# Antibody Fv variants against a LysR-family transcriptional regulator

The target was a LysR-family transcriptional regulator from Enterobacterales.

Target sequence: MSKDKAITLESLRVMDAIDRRGSFAAAADELNRVPSALSYTMQKLEEDLDVVLFDRSGHRTKFTNVGRMLLERGRILLEAADKLTSDAEALARGLGATYYDCV

Starting Fv, with VH and VL each numbered sequentially: VH: QVQLQQSGPRLVRPSQTLSLTCAISGDSISSSMLRWSWIRQSPSRGLEWLGRTSYYSRFLNDYAVSVKSRITVNPDTSRNQFTLQLNSVTPEDTALYYCARVRIGLGEPMYAFDYWGQGTLVTVSS VL: QSALTQPASVSGSPGQSITISCTGTSSDVEDLKFLSWYQQHPDKAPKVLLYEATKRASGVSSRFSGSKSGNTASLTISGLQAEDQADYHCSSYTSSGTWVFGGGTKLTVL

Here is the predicted structure of the unmutated complex.
């Protein structure tokens, strides 16, 4: 597998939803997915990174320290991606008038 | 030169709300690379992390289980500061209160409190 | 109920090396990947010495070094000086997104 595909924005959004909602089931409901799809996405991420992101030994699923780190720093990436999308949309709306008129 | 400057009353009566302010200079409270915490210290409990506010598209708050039902951390972007509110205080809340920063950036994260306020001793008694 | 355990006190003579231990007692701190060390002089705020168990914060003397093995981290102060007399705290970021502190260790320089 290419390292370029080990972390996707989708995988980070799944981690973010799991943290905010407190369970895979609640996160799946928020994201309009089935719980098994989220579990597959997280398992694939763990396999691609060769890390353990979730501690499943207890009654409740919770993040490992690595999982918590990835979630929190992954949120910075999500914010940057959202900003990039907004900037691209704004530039496209103004491209014909603003960009070329100034150049 | 990051500085954290604390203010607030030093005496609070039982059942009232403890309220402290931490003013930030040299940084922005809305930086997604930083986390802003309240920590207290007492002889009986040592250092105890209470909670934080952090920015990710909006402010997110996380609290220690021990105080979660009574605590609120309020960011104020216009004044570049954040406040601690601790409701229904008892004498067990008597402590030296600190605000502190953690840097979590993508490059060189530092999972540690690298800047601290000067501390505010709050006494809870009637 | 601290997830991190430290000795209450340690002592040493000027010029010696001393070691302060911090032991994780909870799965939330795991193998202390995110362990940090702080020095606190009387009436002052803590000052960070080390982070990620072994990395020195900016401006911290190389006399301060850290190690870990299993669930125990160690802070070593070499060439002990009078100004090293202080309280020393360990702290860890947890898998729940919270922070925990050890009980603190008072270092006396004899």
């Amino acid at each position: 597998m290419s390292k370029d595909k080990a972390i996707t924005l989708e995988s980070l959004r799944v981690m973010d939803a799991i943290d905010r909602r407190g369970s895979f089931a609640a996160a799946a409901d928020e994201l309009n997915r089935v719980p098994s799809a989220l579990s597959y996405t997280m398992q694939k991420l763990e396999e691609d990174l060769d890390v353990v992101l979730f501690d499943r030994s207890g009654h409740r699923t919770k993040f490992t320290n690595v999982g918590r780190m990835l979630l929190e720093r992954g949120r910075i990436l999500l914010e940057a991606a959202d900003k990039l999308t907004s900037d691209a949309e704004a530039l496209a709306r103004g491209l014909g008038a603003t960009y070329y008129d100034c150049v | 030169q990051v500085q954290l400057q604390q203010s607030g009353p030093r005496l609070v009566r039982p059942s009232q709300t403890l309220s402290l302010t931490c003013a930030i200079s040299g940084d922005s409270i809305s930086s997604s690379m930083l986390r802003w915490s309240w920590i207290r210290q007492s002889p009986s409990r040592g250092l105890e992390w209470l909670g934080r506010t952090s920015y990710y598209s909006r402010f997110l708050n996380d609290y220690a289980v021990s105080v979660k039902s009574r605590i609120t951390v309020n960011p104020d972007t216009s004044r570049n500061q954040f406040t601690l509110q601790l409701n229904s205080v008892t004498p067990e809340d008597t402590a030296l209160y600190y605000c502190a920063r953690v840097r979590i950036g993508l490059g060189e994260p530092m999972y540690a409190f690298d800047y601290w306020g000067q501390g505010t001793l709050v006494t809870v008694s009637s | 109920q601290s997830a991190l355990t430290q000795p209450a006190s340690v002592s040493g003579s000027p010029g010696q090396s001393i070691t302060i231990s911090c032991t994780g007692t909870s799965s939330d701190v795991e193998d202390l990947k995110f362990l940090s060390w702080y020095q606190q002089h009387p009436d002052k705020a803590p000052k960070v010495l080390l982070y990620e168990a072994t990395k020195r914060a900016s401006g911290v003397s190389s006399r301060f070094s850290g190690s870990k093995s299993g669930n125990t981290a160690s802070l070593t102060i070499s060439g002990l000086q009078a100004e090293d007399q202080a309280d020393y705290h360990c702290s860890s970021y947890t898998s729940s997104g919270t922070w925990v502190f050890g009980g603190g260790t008072k270092l006396t320089v004899l």

All structures and binding changes were predicted by computation, and none was confirmed experimentally.

## Design 1: VH Y56R

The VH Y56R variant's predicted affinity for the target decreased. Neither this CDR-H2 variant nor the starting design had a reliable pose, so contacts could not explain the loss. The starting design remained the parent.

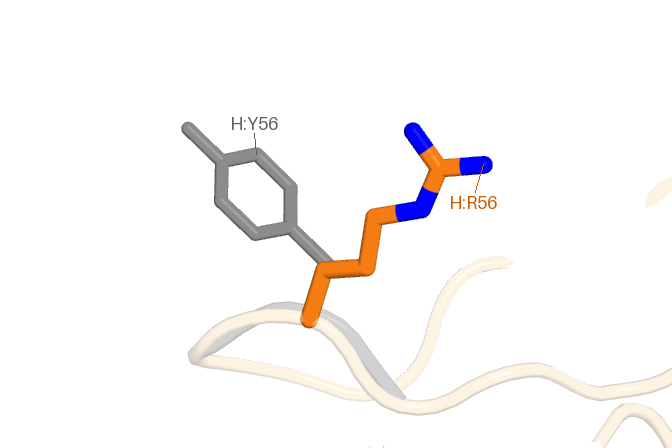
VH Y56R, with the parent overlaid on the new pose (old side chain gray, new orange); target residues, blue elsewhere, are too distant to appear. Only one of the repeated predictions is pictured each time, with dashes for its possible hydrogen bonds; the text goes by what most predictions agree on, which may be fewer bonds.

## Design 2: VL G97P

In silico, VL G97P raised affinity for the target. A defined pose emerged, with VL P97 in CDR-L3 resting against target R68. Replacing flexible glycine with proline probably stiffened the loop while adding a surface for packing. This design became the parent.

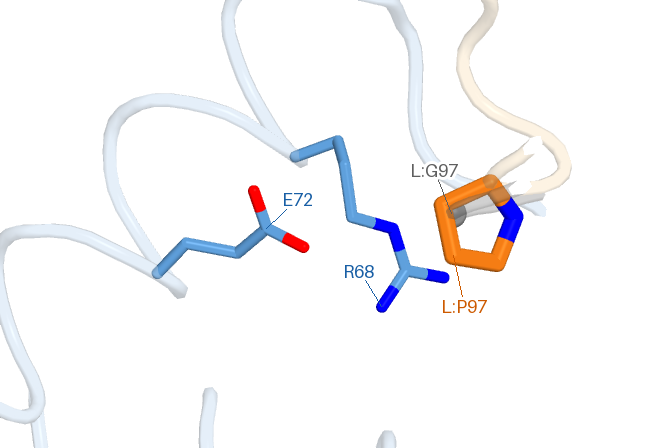
VL G97P beside target R68 and E72.

## Design 3: VH M33T and VL P97V

Following VH M33T and VL P97V, predicted binding was sharply reduced. In the parent, VH M33 in CDR-H1 lay against target I76 and VL P97 against target R68; the variant could not be placed reliably. Losing the proline's rigidity was a plausible cause, although the mutations were not separated. Neither was kept.

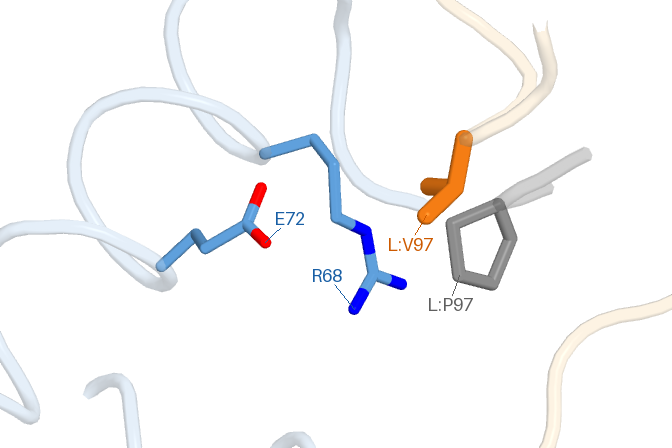
VL P97V near target R68 and E72.

## Design 4: VH Y56R

With VL P97 present, VH Y56R was predicted to weaken binding greatly and was discarded. VH Y56 had packed against target R75 and L78, whereas arginine gave no dependable pose. A positive charge likely suited this basic and hydrophobic patch less well than an aromatic ring did.

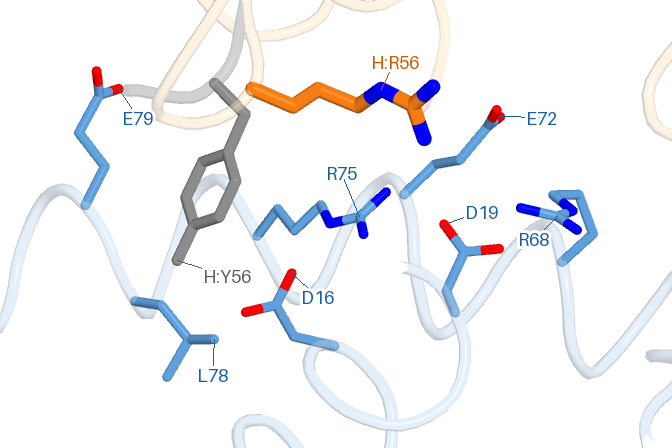
VH Y56R on the parent's pose, with target residues including D16, R75, L78 and E79.

## Design 5: VH P109W and VL S95E

Carrying VH P109W and VL S95E, the binder formed a far weaker modelled interaction than the parent. VH P109 in CDR-H3 had contacted target R73. VL S95 had hydrogen-bonded to the target F63 backbone, packed against target T64 and N65, and made backbone hydrogen bonds to target N65 and R68. Either larger side chain could have disrupted this fit. No clear pose remained, and both mutations were dropped.

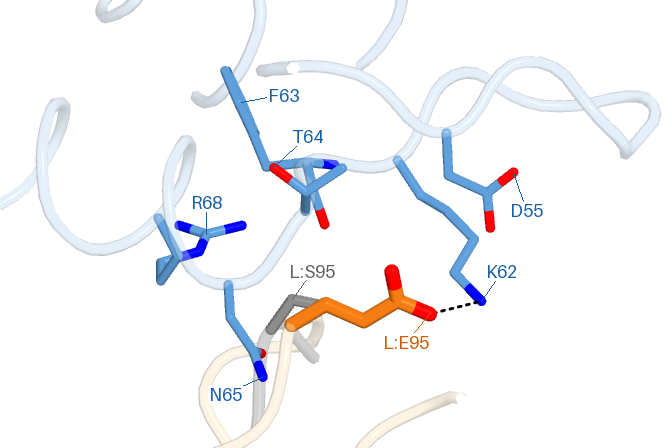
VL S95E with target residues including F63, T64, N65 and R68.

## Design 6: VH I104H and VH L106E

The predicted affinity of the VH I104H/L106E variant fell steeply, and the parent was retained. VH I104 had packed against target E72, while VH L106 lay across target R73, I76 and L77 with a backbone hydrogen bond to R73. The variant lacked a credible pose. Placing a carboxylate against two aliphatic residues was probably costly, though the histidine may also have contributed.

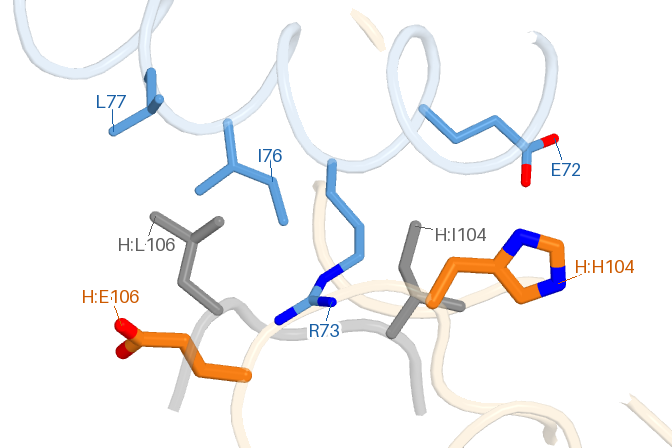
VH I104H and L106E on the parent's pose, with target E72, R73, I76 and L77.

## Design 7: VH R52N and VL T94S

In silico, VH R52N with VL T94S lowered affinity substantially. VH R52 in CDR-H2 had formed a salt bridge with target E72, and VL T94 had grazed target N65. Short, neutral asparagine could not supply that ion pair, but either mutation might have caused the loss of a defined pose. Neither was carried forward.

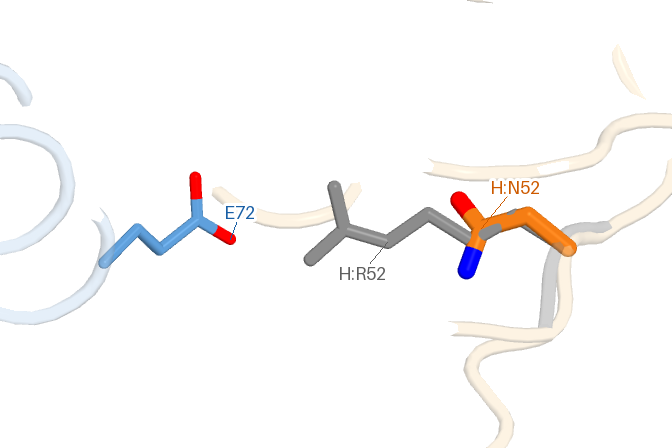
VH R52N on the parent's pose, beside target E72.

## Design 8: VH R52Y

Following VH R52Y alone, computed binding was greatly reduced, and the parent stood. Tyrosine removed the charge that paired with target E72, and no reliable pose was obtained. This suggested that the salt bridge mattered and that aromatic bulk could not replace it.

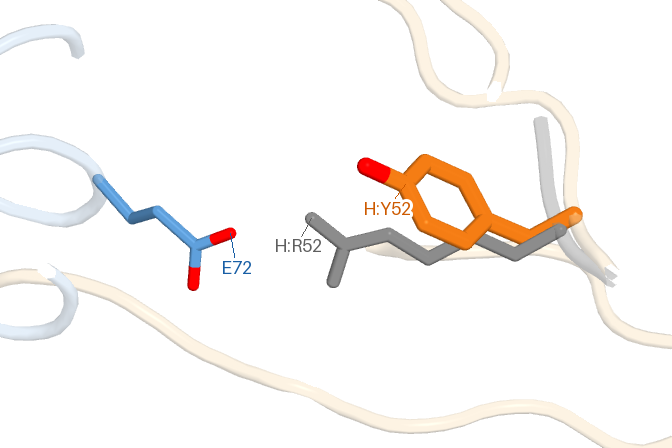
VH R52Y on the parent's pose, beside target E72.

## Design 9: VH G105A and VL K33Y

For VH G105A with VL K33Y, the prediction was improved binding. VH A105, like the glycine, only brushed target R73 and I76. In CDR-L1, VL K33 had contacted target V66, whereas VL Y33 packed against target M69.

Elsewhere, VL D28 gained a backbone hydrogen bond to target N65 as VL S95 lost one. VH Y111 eased away from target M69, and VH R58 approached the like-charged target R20. Aromatic packing on methionine or a stiffer CDR-H3 could have supplied the gain. Both mutations entered the parent.

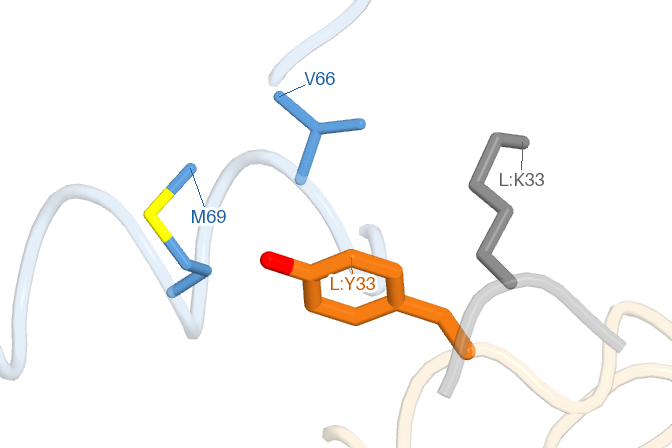
VL K33Y with target V66 and M69.

## Design 10: VH P109M and VH Y111R

Carrying VH P109M and Y111R, the Fv was expected to bind much more weakly than the parent. VH P109 had rested on target R73, and VH Y111 had lightly touched target M69, E72 and R73. The pose became uncertain, perhaps because the loop lost its proline or gained a positive charge near target R73. The pair was rejected.

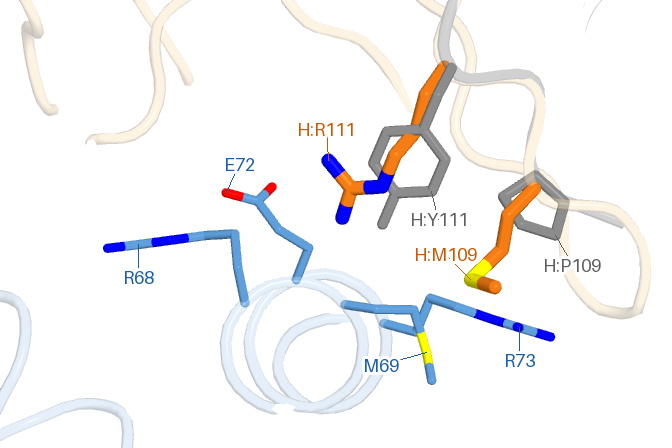
VH P109M and Y111R on the parent's pose, with target R68, M69, E72 and R73.

## Design 11: VL S95D

The VL S95D variant's predicted affinity decreased markedly, and it was set aside. Serine had hydrogen-bonded to the target F63 backbone and contacted target T64 and R68; aspartate yielded no trustworthy pose. As with the earlier glutamate, a carboxylate may have fitted poorly where a small hydroxyl could donate a hydrogen bond.

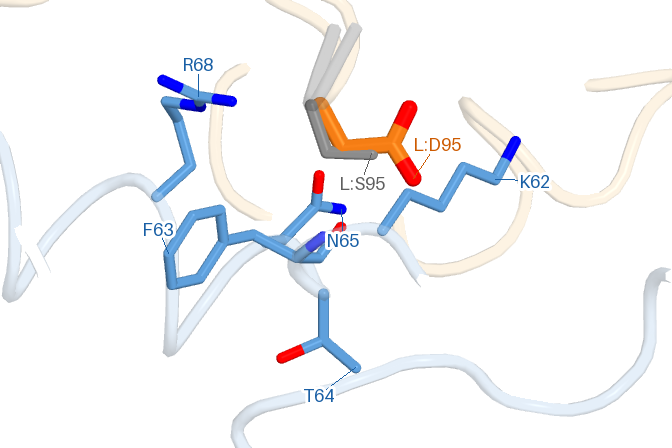
VL S95D with target K62, F63, T64, N65 and R68.

## Design 12: VL T94A

In silico, VL T94A lowered affinity by a large margin and was not kept. Threonine had only skimmed target N65 and R68, and alanine made no consistent contact. Although VH Y56 gained packing against target E79, VL S95 lost its hydrogen bond to the target F63 backbone. The threonine therefore probably acted indirectly, holding CDR-L3 in shape.

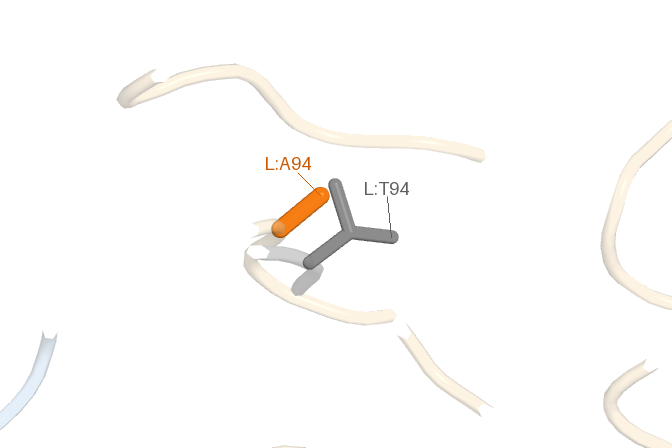
VL T94A, with no target residue near enough to show.

## Design 13: VH Y111P and VL S95N

Following VH Y111P and VL S95N, modelled binding was much reduced, leaving the parent unchanged. VL N95 kept the bond to the target F63 backbone and packed along target K62 through N65, but its backbone hydrogen bond moved from target R68 to N65. VH P111 lost the tyrosine's light contacts.

At target R73, backbone hydrogen bonds from VH E108 and P109 replaced that from VH L106, and VH P109 lost its packing. VH Y56 gained contact with target E79. Distortion of either CDR3 loop may have outweighed the added contacts.

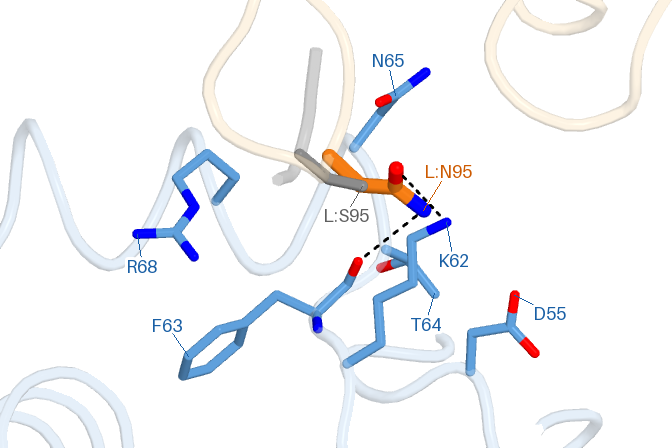
VL S95N with target residues including K62, F63, T64, N65 and R68.

## Design 14: VH G107L

VH G107L was predicted to improve binding and joined the parent. Leucine, like glycine, made only marginal contact with target R73, so direct packing did not explain the gain. VH R58 no longer lay near target R20, and reduced repulsion or a less flexible CDR-H3 may have helped.

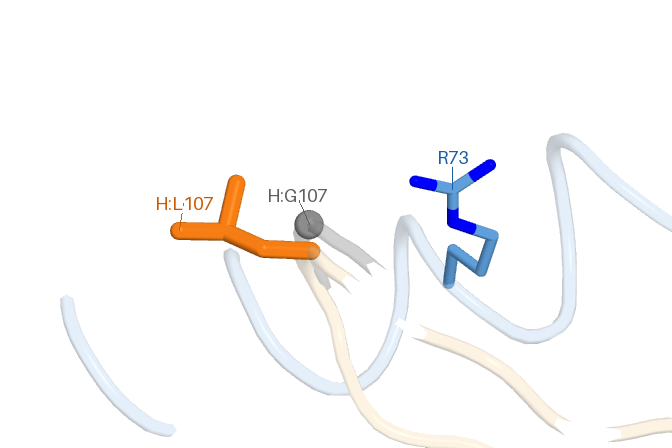
VH G107L beside target R73.

## Design 15: VH M33S, VH R35Y and VH Y56F

Carrying VH M33S, R35Y and Y56F, the binder formed a stronger predicted interaction than the parent, and all three were kept. VH S33 gave up most of methionine's contact with target I76, while VH Y35 packed against target E72, which arginine had scarcely reached. VH F56 preserved contacts with target D16, R75, L78 and E79, suggesting that the hydroxyl was dispensable.

VH I104 gained packing against target R73, VH R52 neared the like-charged target R68, and VL Y33 lost its packing against target M69. The gain could not be assigned to any one mutation.

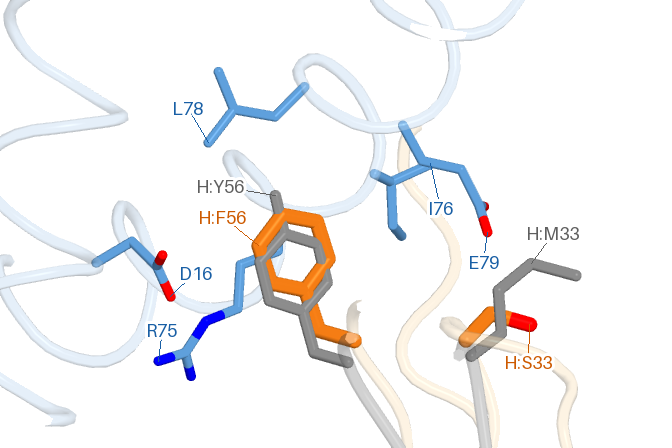
VH Y56F and M33S with target D16, R75, I76, L78 and E79.

## The resulting Fv and the target's preferences

Design 15 ranked highest, with a confidently modelled interface and far better predicted binding than the starting design. It combined VH M33S, R35Y, Y56F, G105A and G107L with VL K33Y and G97P.

Final sequence: VH: QVQLQQSGPRLVRPSQTLSLTCAISGDSISSSSLYWSWIRQSPSRGLEWLGRTSYFSRFLNDYAVSVKSRITVNPDTSRNQFTLQLNSVTPEDTALYYCARVRIALLEPMYAFDYWGQGTLVTVSS VL: QSALTQPASVSGSPGQSITISCTGTSSDVEDLYFLSWYQQHPDKAPKVLLYEATKRASGVSSRFSGSKSGNTASLTISGLQAEDQADYHCSSYTSSPTWVFGGGTKLTVL

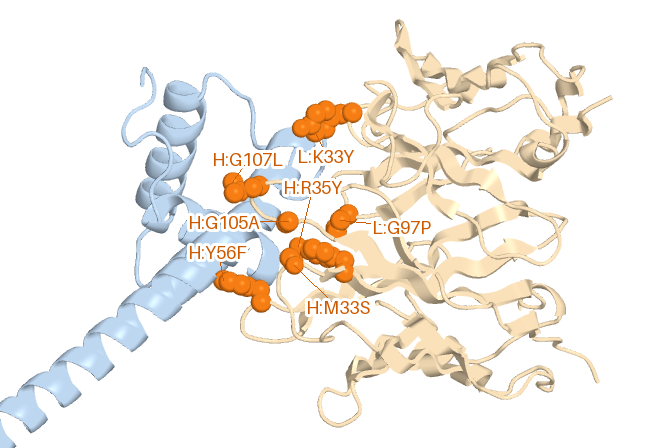
The final complex, with the target pale blue, the binder pale orange and mutated side chains as orange spheres.

The predictions favored a binder that surrounded target E72 with a salt bridge from VH R52, packing from VH Y35 and a hydrogen bond from VL Y93. Nearby, they favored an aromatic ring at VH 56 against target R75 and L78, and nonpolar VH I104, L106 and P109 around target R73, although those three were only mutated in pairs. In CDR-L3, they favored serine at VL 95 for the target F63 backbone, supported by threonine at VL 94. Proline at VL 97 and leucine at VH 107 were each preferred to glycine.

The predictions argued against removing the VH R52 charge, placing arginine at VH 56, introducing acidic or larger residues at VL 95, or trimming VL T94. With less certainty, they also disfavored charged replacements for the hydrophobic residues of CDR-H3.